User: How can a nanobody grip a mostly helical surface where exposed aromatic and aliphatic side chains lie beside histidines and basic residues? The target is an SGNH/GDSL hydrolase family protein from Enterobacterales.

Target sequence: MIISLGTNDFVQYGSDEWLKYYSLVFQFIAEIQSENPLATIVWISPPHLKNPEHERYLIHTRHIIKHSAMLLNIHYLDINQPHILGTQWQSVIHNETVRTDDGIHITRKGGVRVIREVVKILNGQD

Starting nanobody: QVQLQESGGGLVQPGGSLRLSCAASGSISDFLISGWYRQVPGKERELVATIDSIDYTYFADSARGRFTISRGNAKNTVYLQMNNLKPEDTAVYYCWSFDAYDPDGATWGQGTQVTVSS

Predicted structure:
Amino acid sequence: MIISLGTNDFVQYGSDEWLKYYSLVFQFIAEIQSENPLATIVWISPPHLKNPEHERYLIHTRHIIKHSAMLLNIHYLDINQPHILGTQWQSVIHNETVRTDDGIHITRKGGVRVIREVVKILNGQD
Amino acid sequence: QVQLQESGGGLVQPGGSLRLSCAASGSISDFLISGWYRQVPGKERELVATIDSIDYTYFADSARGRFTISRGNAKNTVYLQMNNLKPEDTAVYYCWSFDAYDPDGATWGQGTQVTVSS
């Protein structure tokens, strides 16, 4: 099972919504595991967004997801690595357009980079 | 049951330092987040600092740059190092933890008094 959620979840660390978001993410993973006990689960990190105000919140959102994934023993795929979508928002990497002009979405070619990494995880490379 | 016990509070002069300790006892699970709140009488508790089980830290603006938070080697203890203390840091400091499996969320210590006065 592949999860690609959180890109629109702008939660301030230390706020009233902060621990509720942790509980929501935690319960969501636990529900999937309960209904699919043998499934391999991969949560794909929210990509970098162009808008720096959104990025300020997403740093915390990515952390909450990563932390919850580690505690519940699911895979967290950080797609913001140099060989995938890069460590910062950029539309073109190695002459490929990987992000759309809206500053939010990834292109088909960006998606292929992500899916290659997902396939490595699903193939059980221990 | 998990229990939290603070220590290290006391009276200190302005500009001084204190180190608070929080020891966890009982059935120790992986706490999602641990940290410190403080409360001045008649006011709501306010967040001071947090550290999670993978050492990600957060500080309220009032603490950032003056306080640090860390874990002991055995992860049963959390430390708040408070430097350059000011009279407005006078409060009861509570150790606190959060476990995502508990929908009520939080475990609190009994509190330790910190008084900054000449």

Expert: It has to cover the nonpolar patches while giving the polar groups suitable partners. Every structure and outcome here is predicted, and none is measured. Numbering runs sequentially along each chain, with no antibody scheme.

In the starting design, our first reference, CDR1 and CDR3 cover target W18, L19, Y22, F26 and L71. CDR2 meets target Y13 and the helix carrying H60, H63 and H67.

User: What does D52Q do in CDR2?

Expert: Predicted affinity decreases. Binder D52 hydrogen-bonds to target H63 and rests against H67. With glutamine the nanobody docks differently, and Q52 lies against target Y22 and S23, hydrogen-bonding to the serine. The longer side chain may fit poorly beside the histidines.

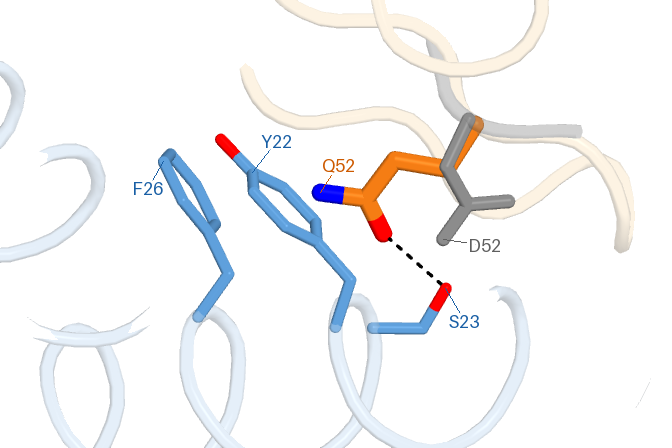
D52Q near target Y22, S23 and F26, with the old binder laid onto the new pose; the old side chain is gray, the new one orange and target residues blue. Throughout, dashed lines are the polar contacts of just the one model drawn; the text goes by what most predictions agree on, which may be fewer bonds.

User: What about I28D, I33V, D52N and Y56D together?

Expert: This design scores far below the reference, and no reliable pose emerges. In the reference, binder I33 touches target W18 and Y22, D52 bonds to H63, and Y56 lies against Y13 and H63 while bonding to H60. Binder I28 has no stable partner. Three contact positions change at once, so none can be singled out.

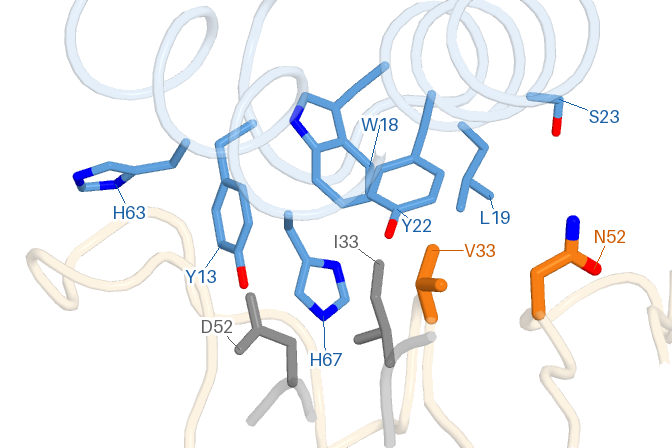
I33V and D52N with target Y13, W18, L19, Y22, S23, H63 and H67.

User: And L32Q, I33T, Y56F and A100G?

Expert: Predicted affinity decreases sharply, and the placement is uncertain. Binder L32 and I33, which cover target Y22 and its neighbors, become more polar. Y56F removes the hydroxyl available to target H60, and A100G removes the methyl beside target F26. These losses may add up.

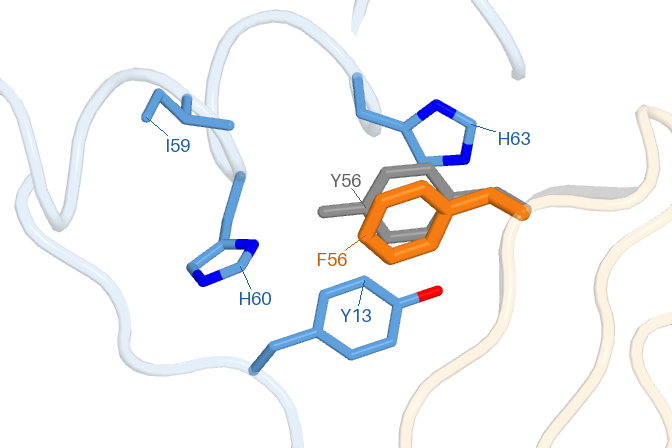
Y56F laid onto the earlier pose, near target Y13, I59, H60 and H63.

User: How does F98Y fare in CDR3?

Expert: It scores above the reference and replaces it. Either ring sits against target L19, so tyrosine keeps that packing while adding a hydroxyl. Elsewhere, binder L47 reaches target G14 and binder L32 leaves target Y22. The gain belongs to F98Y, though these contacts do not clearly explain it.

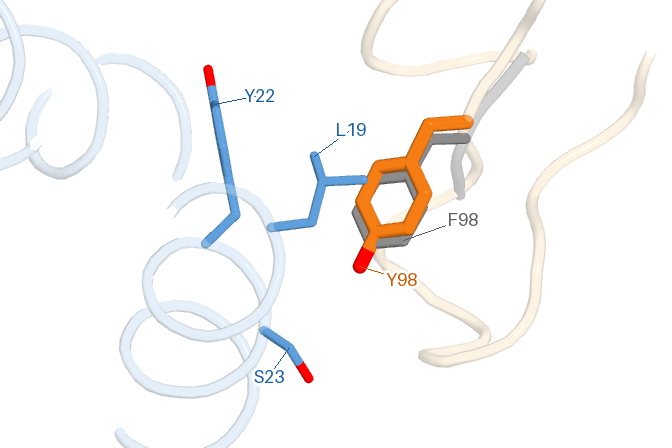
F98Y beside target L19, Y22 and S23.

User: What happens with I33F, I54Y and Y56Q?

Expert: The design scores far below the F98Y reference, with no dependable docking. Rings replace binder I33, against target W18 and Y22, and binder I54, against H63, H67 and M70. Meanwhile position 56 loses the ring beside target Y13. Crowding at the former isoleucines is plausible but not isolated.

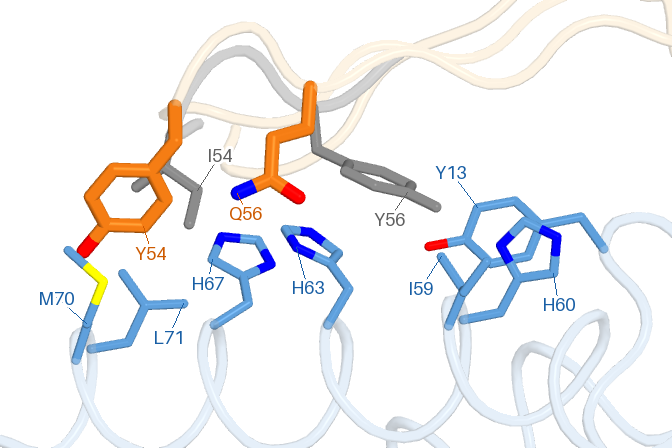
I54Y and Y56Q laid onto the earlier pose, with target Y13, H60, H63, H67 and M70 among the residues drawn.

User: What about F31R, Y56D and Y58D?

Expert: Predicted affinity increases, and all three changes carry forward. Binder D56 trades the tyrosine's contacts with target Y13, H60 and H63 for a salt bridge to K66. Binder Y58 lay against target Y13 and H60; D58 hydrogen-bonds to H60, makes a backbone hydrogen bond with Y13, and touches Y13 and H63. Position 31 has no consistent contact before or after.

Binder Y37 and T50 also gain hydrogen bonds to the target's Y13–G14 loop, while contacts from binder L32 to L71, I54 to H63 and A100 to F26 disappear. Small acids seem to suit this basic, histidine-rich patch, but the credit is shared, and Y56D also appeared in an earlier combination that scored poorly.

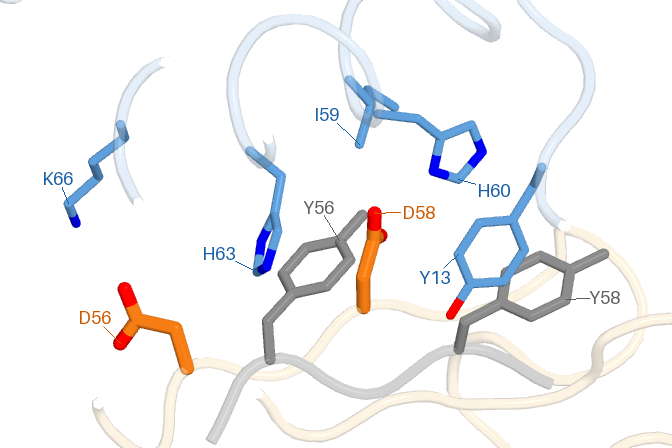
Y58D and Y56D near target Y13, I59, H60, H63 and K66.

User: How do D30S, D52N, A100P and Y101A compare?

Expert: Together they score above the reference and become the new one. Binder positions 100 and 101 had no lasting contacts by this stage. Now P100 sits against target Y22 and F26, and A101 against F26. Binder N52 stays on target H67 without the aspartate's bond to H63, and the previously detached position 30 just grazes target L71.

Binder R31 settles onto target F26 and L71, and I33 shifts from W18 toward H67. Binder L32 leaves target H67, and binder F59 loses a backbone bond with Y13. Compact nonpolar residues may let CDR3 fit the exposed rings more closely, though no change is tested alone.

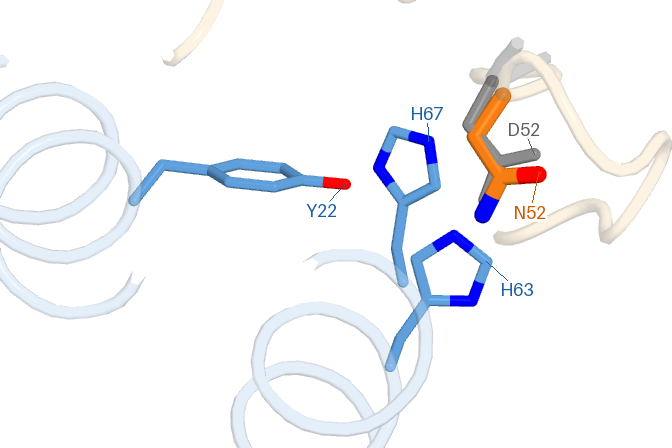
D52N with target Y22, H63 and H67.

User: What comes of L32N, I33V and P103L?

Expert: Predicted affinity is essentially unchanged, so the reference stays. Binder V33 keeps target Y22 but loses H67, which N32 brushes from a position that had no regular contact. Proline and leucine at binder 103 both only skim target S23. Slightly trimming position 33 appears tolerable.

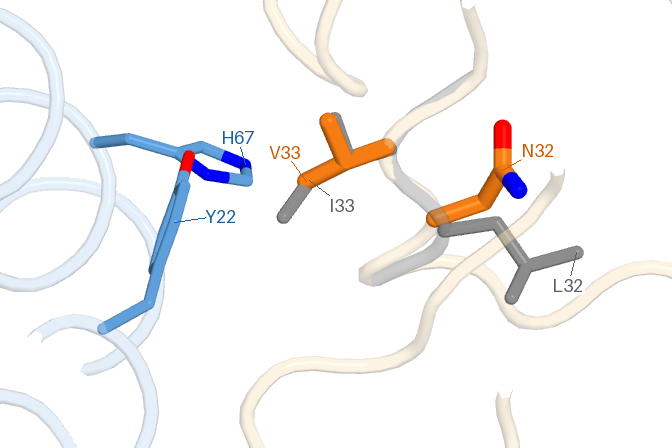
I33V and L32N beside target Y22 and H67.

User: And I33W alone?

Expert: It scores far below the reference. Tryptophan keeps the isoleucine's contacts with target Y22 and H67, reaches W18, and hydrogen-bonds to Y22. Binder D56 and D58 also gain interactions with target H63, while binder Y37 loses its packing against G14. The bulky ring may shift the nanobody out of its best fit, so added contacts need not mean tighter predicted binding.

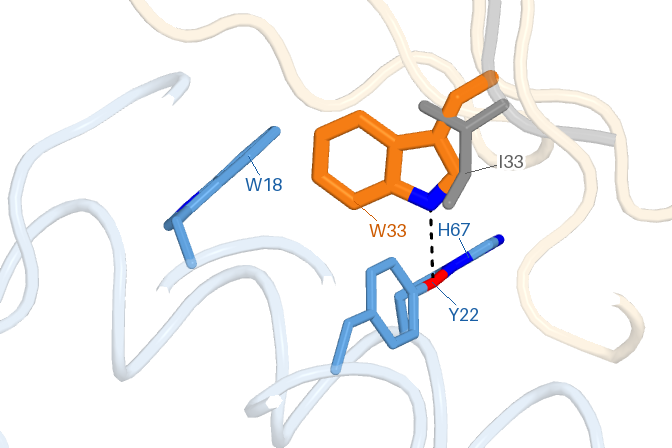
I33W among target W18, Y22 and H67.

User: What about I33V, P103L and A106Q?

Expert: This design scores about level with the reference, which is retained. Binder V33 again holds target Y22 and gives up H67. Binder L103 grazes target Q27 as well as S23, and Q106 meets target L19 where alanine had no stable contact. These peripheral additions bring no clear net gain.

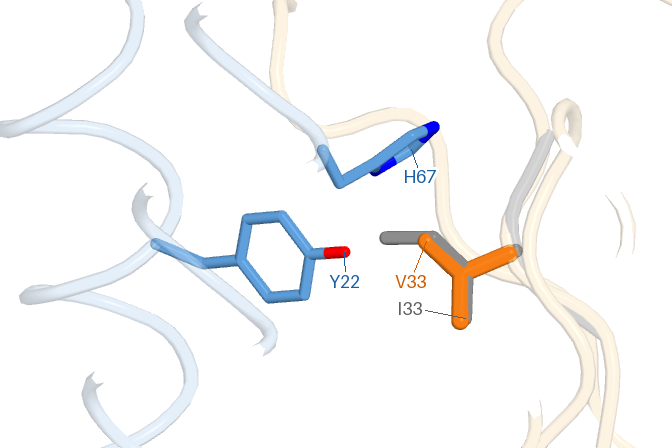
I33V near target Y22 and H67.

User: How do R31L, T50R, T57A and P100F fare?

Expert: Predicted affinity decreases steeply, and no pose is trustworthy. In the reference, binder R31 lies against target F26 and L71, T50 hydrogen-bonds with Y13, T57 skims H63, and P100 fits against Y22 and F26. Arginine at 50 and phenylalanine at 100 may overfill close contacts, but their effects cannot be separated from the rest.

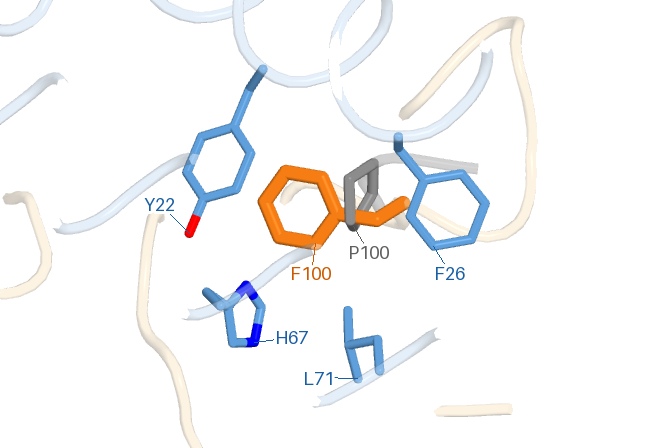
P100F with target Y22, F26, H67 and L71.

User: And I33N, N52L, T57M and D58T?

Expert: The result scores far below the reference and has no settled orientation. The changes put an amide against target Y22, a hydrocarbon against H67, and a longer side chain near H63. They also remove binder D58, the acid bonded to target H60. Any of these could contribute.

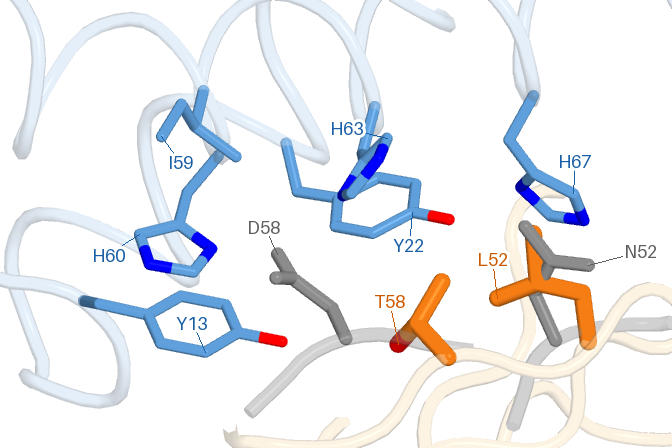
D58T and N52L near target Y13, Y22, I59, H60, H63 and H67.

User: What does D58N do by itself?

Expert: Predicted affinity decreases greatly. Yet binder N58 keeps the hydrogen bonds with target Y13 and H60 and the packing against Y13 and H63, losing only the packing against H60. Since the two side chains are nearly the same size, the carboxylate probably matters in this arrangement. It may accept hydrogen bonds better, or attract a partly protonated histidine.

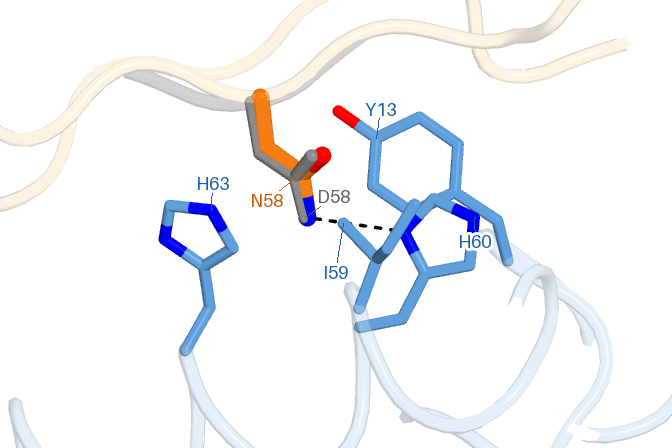
D58N beside target Y13, I59, H60 and H63.

User: What about R31N, T50E and D58E?

Expert: Here too, the design scores far below the reference. Binder E58 keeps the charge and the bonds with target Y13 and H60, but no longer rests against H60. Binder E50 bonds to target Y13 and H63 and touches W18 and H63, losing threonine's backbone bond and packing with Y13. Binder N31 keeps target L71 but loses F26, and binder A60 leaves Y13. Longer acids may fit poorly around Y13, though the loss at F26 could also matter.

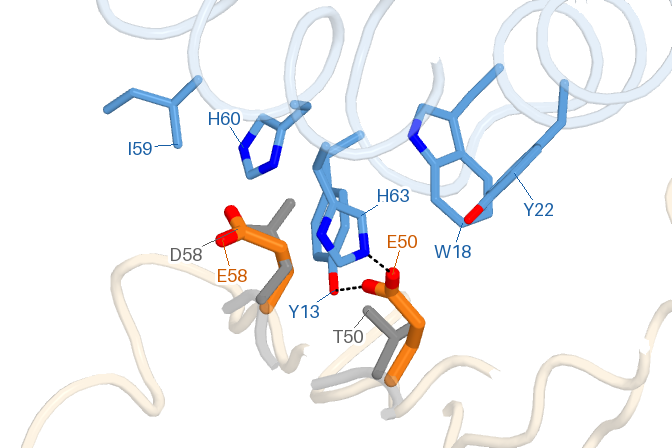
D58E and T50E with target Y13, W18, Y22, I59, H60 and H63.

User: And T50N, N52S, I54F and Y98E?

Expert: There is a large decrease in predicted affinity, with no credible pose. In the reference, binder T50 engages target Y13, N52 touches H67, and I54 covers H67 and M70. Binder Y98 lies against target L19 and Y22 and bonds to the L19 backbone. A charge on that nonpolar patch is probably costly, but it is only one of four changes.

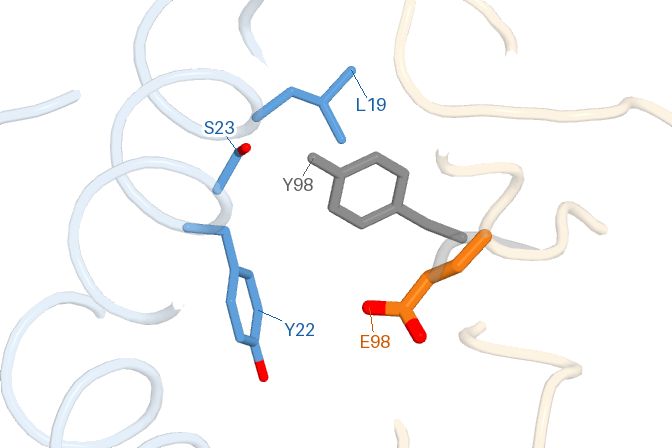
Y98E laid onto the earlier pose, near target L19, Y22 and S23.

User: Which design is best overall?

Expert: The one combining D30S, F31R, D52N, Y56D, Y58D, F98Y, A100P and Y101A. It scores far above the start, and its interface is predicted with confidence.

Its sequence: QVQLQESGGGLVQPGGSLRLSCAASGSISSRLISGWYRQVPGKERELVATINSIDDTDFADSARGRFTISRGNAKNTVYLQMNNLKPEDTAVYYCWSYDPADPDGATWGQGTQVTVSS

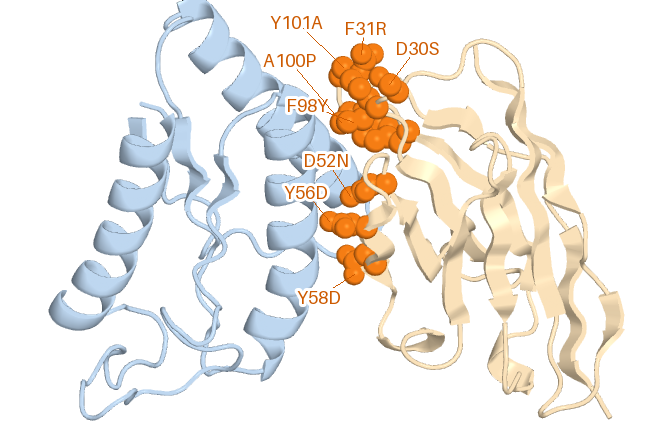
The whole final complex, with the target pale blue, the binder pale orange and side chains that differ from the start as orange spheres.

User: What does this target want from a binder?

Expert: On the polar side, the predictions favor short acids: binder D58 at target H60 and H63, and D56 at K66. Binder D61 forms another salt bridge with target R56. Binder Y37, L47 and T50 hold the target's Y13–G14 loop through hydrogen bonds and packing, while N52, S53 and I54 surround target H67.

On the nonpolar side, they favor aromatic W96 and Y98 over target W18, L19 and Y22, with compact P100 and A101 and the long chain of R31 against target F26. Binder position 33 suits isoleucine or valine against target Y22.

The clearest things to avoid, each shown by a single change, are tryptophan at binder 33, asparagine in place of D58, and glutamine at 52. The preferences drawn from grouped changes are less certain.